User: The target is a DUF2922 domain-containing protein from Anaerococcus.

Target sequence: MNTKILKLSFKDSKGKGKMVSINHPKADLNDQIVKSQMQAMVDSKVLQTKDEKVTGLNKAYMENISRDDFNLG

Starting nanobody: QVQLQESGGGLVQPGGSLRLSCAASGFTSGGPFMSWVRQAPGEGREWVSSINVVLGAEFYAKSVKGRFTIARDNVKNTLYLLMDSLKSDDTAVYYCAKGGGMKLPYFDSWGQGTQVTVSS

All structures and outcomes here are computational predictions, judged at the interface, rather than measurements.

The first round is Leu55→Asp, numbering sequentially along each chain. In the binder's CDR2, Leu55 rests against the target's Leu29, Val34 and Gln37. What happens?

Advisor: Predicted affinity falls sharply, and the nanobody can no longer be placed reliably on the target. The likely reason is that a charged aspartate is costly to bury against nonpolar side chains.

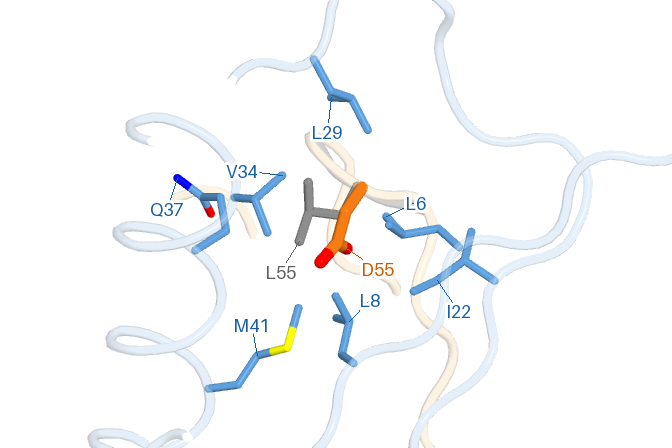
Leu55→Asp laid onto the parent's pose, with the old side chain gray, the new one orange and target residues, including Leu29, Val34 and Gln37, blue. Throughout, dashed lines are the polar contacts of just the one model drawn; the description keeps to bonds found in a majority of the models.

User: What about Val54→Leu? This CDR2 valine touches the target's Gln37.

Advisor: It scores below the parent sequence, and its binding position is uncertain. Leucine is also hydrophobic, but it branches farther from the backbone, a shape that may fit less well beside Gln37.

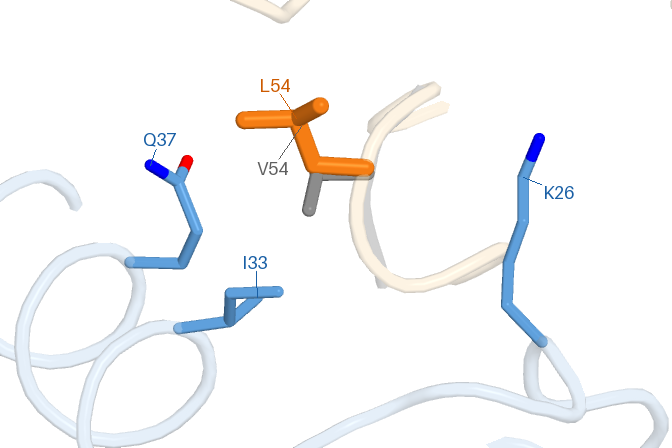
Val54→Leu beside target Lys26, Ile33 and Gln37.

User: How does Leu55→Gln do, replacing the leucine that meets target Leu29, Val34 and Gln37?

Advisor: Predicted binding is much weaker, with no dependable arrangement of the complex. Glutamine is neutral, so charge alone cannot explain both losses here. The patch probably needs a nonpolar partner.

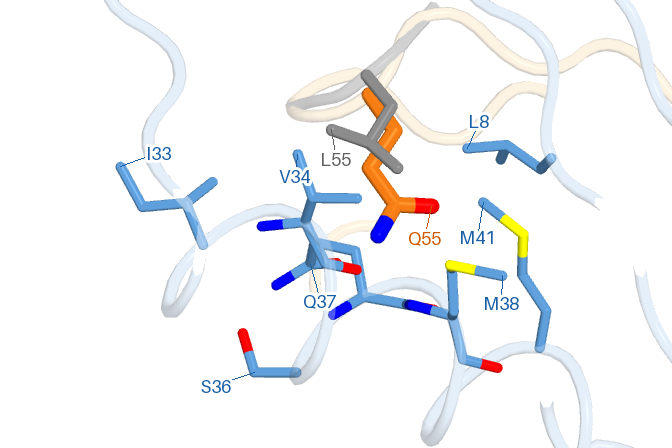
Leu55→Gln laid onto the parent's pose, near target Val34, Gln37 and Met41.

User: Next is Ala57→Ile in CDR2, where alanine sits against the target's Ile22.

Advisor: Computed binding goes down steeply. The prediction settles on no clear placement, so the cause is uncertain, but a bulky, branched side chain may not fit where alanine's methyl group does.

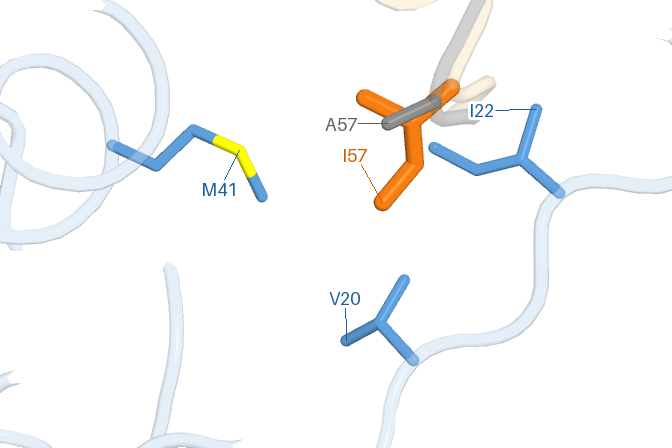
Ala57→Ile with target Val20, Ile22 and Met41.

User: In CDR3, Lys103 lies against the target's Lys45 and Val46, near the like charge of its Lys53. What does Lys103→Tyr do?

Advisor: It comes out far behind in the prediction, so the starting design remains the parent sequence. No trustworthy pose emerges. Any relief from removing the positive charge may be outweighed by the difficulty of accommodating a large ring.

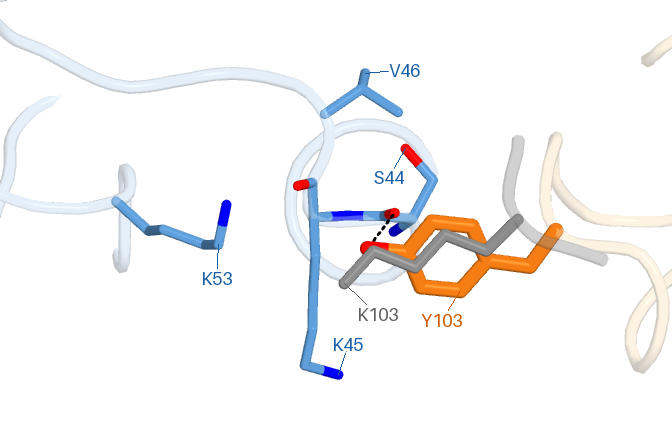
Lys103→Tyr with target Ser44, Lys45, Val46 and Lys53.

User: And Val54→Ile + Tyr106→Asp? Val54 contacts target Gln37, while Tyr106 in CDR3 only grazes target Asp43.

Advisor: Predicted affinity rises, and both edits enter the parent sequence. Ile54 keeps the contact with Gln37, while Asp106 has no consistent partner. Isoleucine adds nonpolar surface and, unlike leucine, retains valine's branching next to the backbone. That may help, but the gain cannot be assigned to either edit alone.

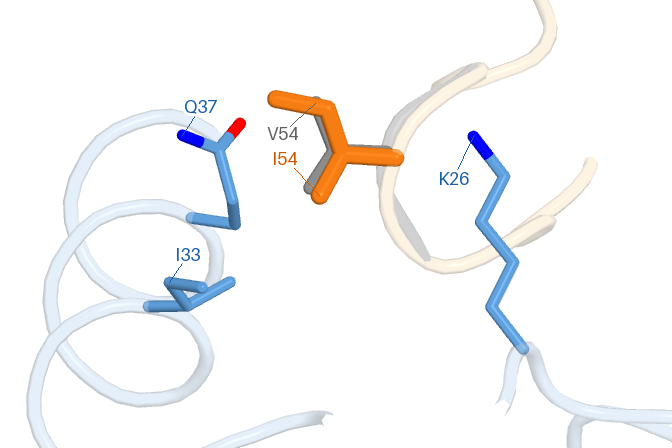
Val54→Ile with target Lys26, Ile33 and Gln37.

User: In this parent sequence, the binder's Lys103 leans on target Ser44. What comes of Lys103→Gly?

Advisor: Predicted binding is much stronger, and the glycine is carried forward. It only brushes target Ser44 and Val46, but contacts appear elsewhere: the binder's Trp47, Leu55 and Phe59 meet the target's Val46, Leu6 and Val20, respectively, although Leu55 leaves target Met41. Removing the side chain, or freeing the backbone, may let the surrounding hydrophobic surfaces settle together.

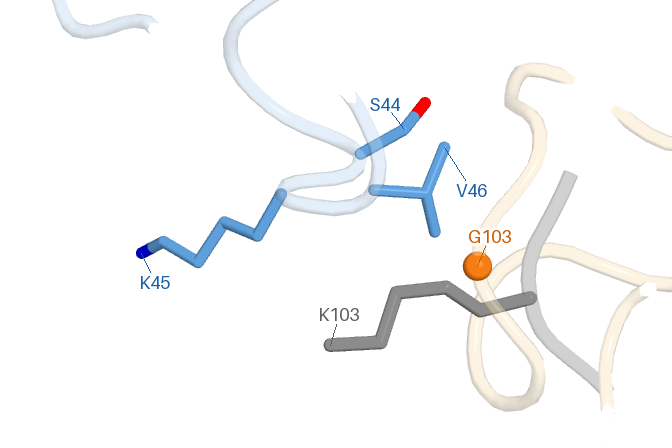
Lys103→Gly beside target Ser44, Lys45 and Val46.

User: What about Gly103→Leu, given glycine's light contact with target Ser44 and Val46?

Advisor: The variant scores far below the parent sequence. Leu103 presses against Ser44, and the interface rearranges. Among the changes, the binder's Leu55 and Ala57 gain target Met41, while its Met102 loses that residue and its Phe59 loses target Val20. As with lysine and tyrosine, bulk here seems to interfere with how the rest of the binder sits.

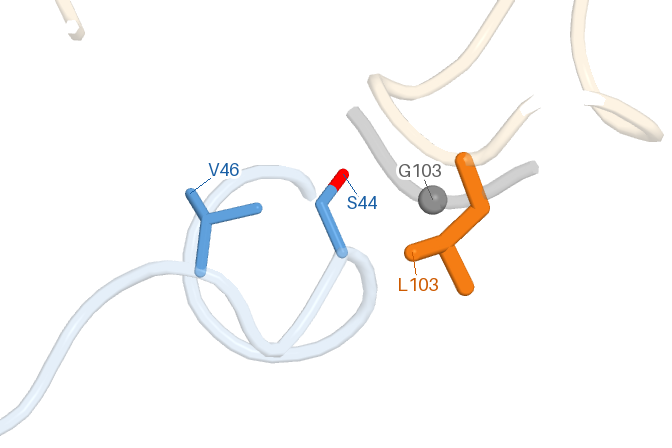
Gly103→Leu beside target Ser44 and Val46.

User: The next round is Phe59→Leu. This CDR2 ring contacts the target's Val20, Met41 and Leu47.

Advisor: Computed binding goes up, and Leu59 joins the parent sequence. It keeps the same hydrophobic partners. Elsewhere, the binder's framework Lys62 gains a salt bridge to target Asp51, while its Leu55 loses target Leu6. The smaller side chain may cover the patch while letting the framework approach more closely.

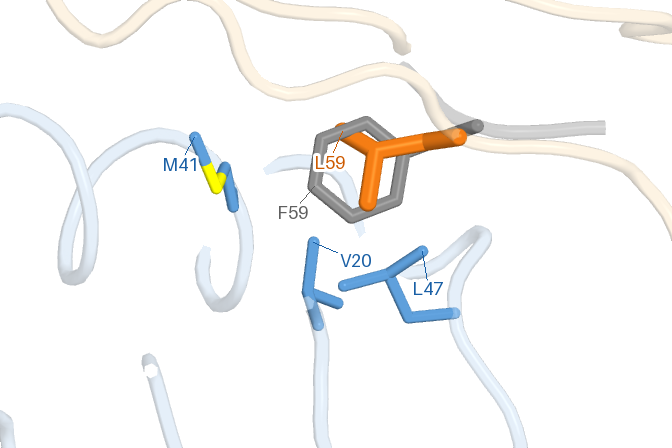
Phe59→Leu with target Val20, Met41 and Leu47.

User: How about Phe33→Tyr + Glu58→Trp? Phe33 in CDR1 rests on target Ala40 and Met41, and Glu58 in CDR2 just reaches target Val20.

Advisor: Predicted affinity falls a long way. Tyr33 only skims target Gln37, Ala40 and Met41, and Trp58 hardly reaches target His24. The binder's Asn52 and Leu59 lose Met41, and its Leu55 trades target Val34 for Ile22. A hydroxyl may suit the nonpolar patch poorly, or tryptophan may displace CDR2; this round cannot separate the two.

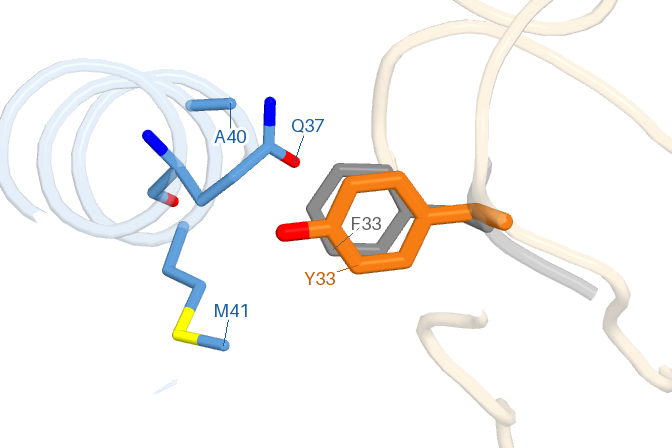
Phe33→Tyr with target Gln37, Ala40 and Met41.

User: Next is Asn52→Pro + Asp106→Pro. Asn52 in CDR2 hydrogen-bonds to the target's Gln37 and touches its Met41, while the binder's Asp106 now grazes target Ser44.

Advisor: The pair comes out far behind in the prediction, which cannot place the binder with confidence. Proline cannot supply asparagine's side-chain hydrogen bond, and its rigid ring could distort either loop. Either edit, or both, may be responsible.

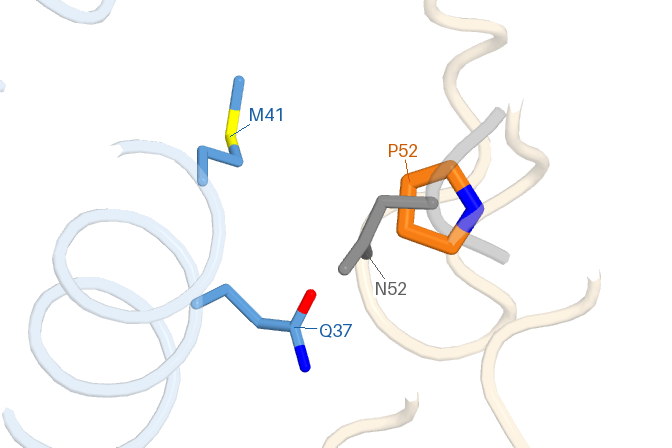
Asn52→Pro beside target Gln37 and Met41.

User: What does Ile54→Asp do, where the binder's isoleucine lies against target Gln37?

Advisor: Predicted binding is far weaker. Asp54 still touches Gln37, and the binder's Leu55 gains target Ile22, but its Leu59 loses target Leu47. Partly burying a charge probably costs more than the retained contact provides.

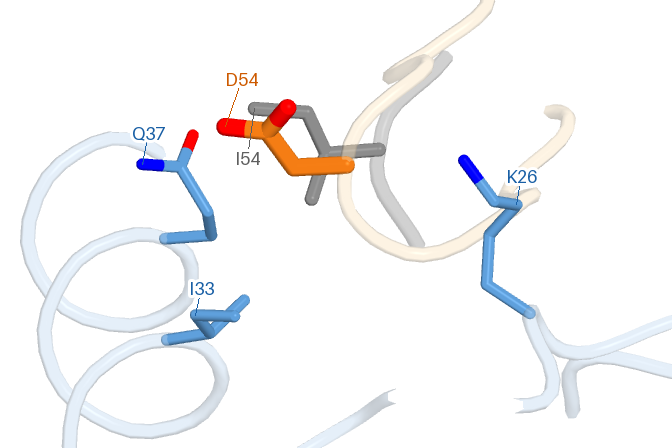
Ile54→Asp near target Lys26, Ile33 and Gln37.

User: And Gly56→Val + Asp106→Asn? Gly56 in CDR2 has only a glancing contact with target Ile22, as the binder's Asp106 does with target Ser44.

Advisor: This scores below the parent sequence. Val56 reaches target Lys26 and Asn106 still brushes Ser44, but the salt bridge from binder Lys62 to target Asp51 disappears. Valine might restrict a turn that glycine permits, though its effect is not isolated from the other edit.

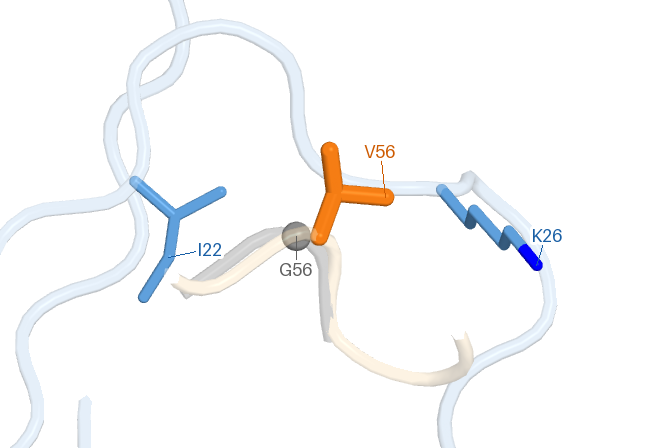
Gly56→Val with target Ile22 and Lys26.

User: Met102 in CDR3 nestles among the target's Met41, Ser44, Val46 and Leu47, with a backbone hydrogen bond to Ser44. What happens with Met102→Phe?

Advisor: Computed binding goes down. Phe102 keeps all those interactions, and the binder's Asp106 gains a hydrogen bond to Ser44. However, binder Asn52 loses Met41, and binder Lys62 loses both its salt bridge to target Asp51 and its hydrogen bond to the backbone of target Lys50. The rigid ring may fit locally only by shifting the binder elsewhere.

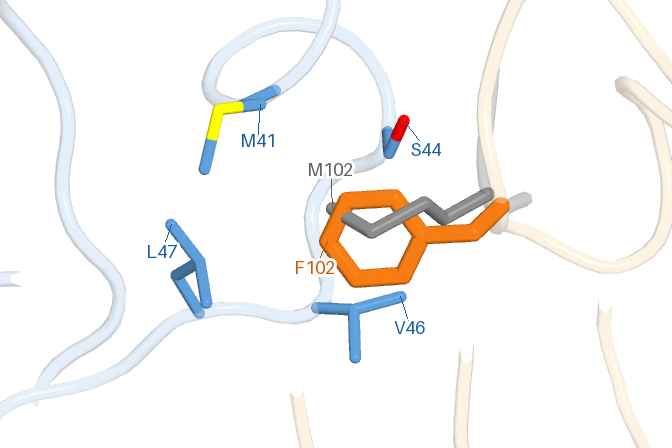
Met102→Phe among target Met41, Ser44, Val46 and Leu47.

User: How does Ala57→Leu fare? The binder's alanine still touches target Ile22.

Advisor: Predicted affinity falls heavily. Leu57 reaches target Val20, Ile22 and Met41, but the binder's Asn52, Leu55 and Leu59 lose the target's Met41, Val34 and Val20, respectively. Together with the isoleucine result, this suggests that a larger residue here crowds its neighbours out of their contacts.

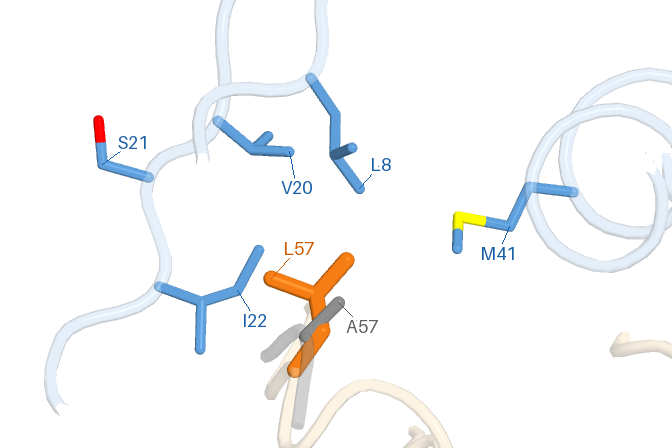
Ala57→Leu with target Val20, Ile22 and Met41.

User: What about Leu55→Phe + Met102→His? Leu55 meets target Leu29, Val34 and Gln37, and Met102 meets target Met41, Ser44, Val46 and Leu47.

Advisor: The variant scores far below the parent sequence and has no reliable docking position. Phenylalanine may be too bulky for its patch, or histidine too polar for its own, but there are no dependable contacts to distinguish these explanations.

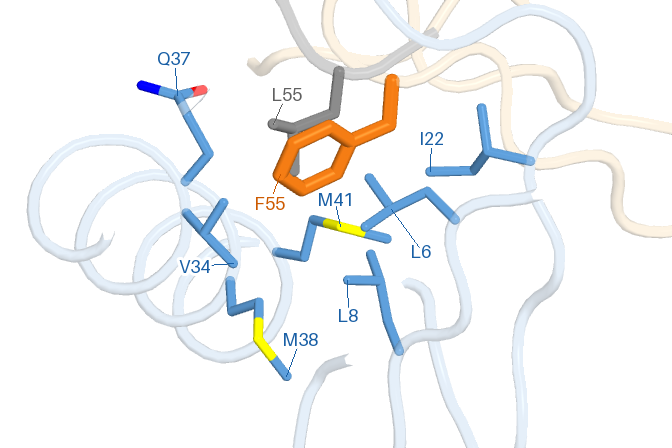
Leu55→Phe near target Ile22, Val34, Gln37 and Met41.

User: Which design is best overall?

Advisor: The one carrying Val54→Ile + Phe59→Leu + Lys103→Gly + Tyr106→Asp, whose predicted binding is much stronger than the starting nanobody's. Its interface is modelled with confidence.

Final sequence: QVQLQESGGGLVQPGGSLRLSCAASGFTSGGPFMSWVRQAPGEGREWVSSINVILGAELYAKSVKGRFTIARDNVKNTLYLLMDSLKSDDTAVYYCAKGGGMGLPDFDSWGQGTQVTVSS

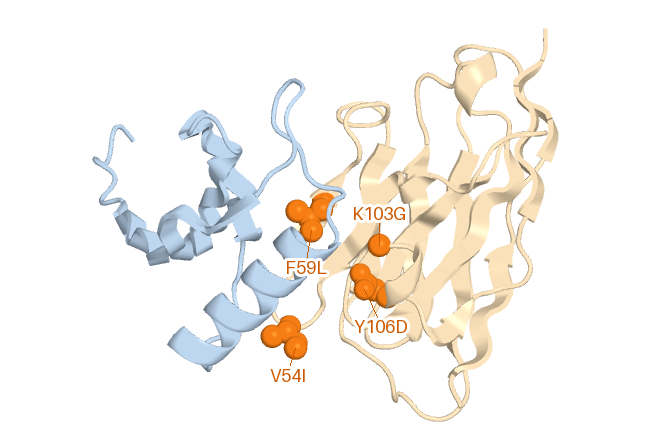
The whole final complex, with the target pale blue, the binder pale orange and the side chains that differ from the start as orange spheres.

User: So what does this target want from a binder?

Advisor: The predictions favor a closely fitted, mostly hydrophobic surface. The binder's Phe33, Leu59 and Met102 gather around target Met41, with Leu59 extending to target Val20 and Leu47. Met102 and framework Trp47 cover the target's Val46 and Leu47, while binder Leu55 covers its Leu29 and Val34. Leucine is preferred to polar residues at binder position 55, and both leucine at 59 and flexible methionine at 102 are preferred to phenylalanine. Position 54 appears to suit a nonpolar side chain branched near the backbone.

The favored design also keeps polar links from binder to target: Asn52 to Gln37, the Met102 backbone to Ser44, and Lys62 to Asp51 and the Lys50 backbone. It retains Gly56 and carries Asp106, though neither position is tested alone.

Finally, the predictions favor staying small where room seems limited, with alanine at binder position 57 and glycine at 103. They argue against bulk at those sites, against negative charge at 54 or 55, and against gaining a local contact at the expense of the surrounding interface.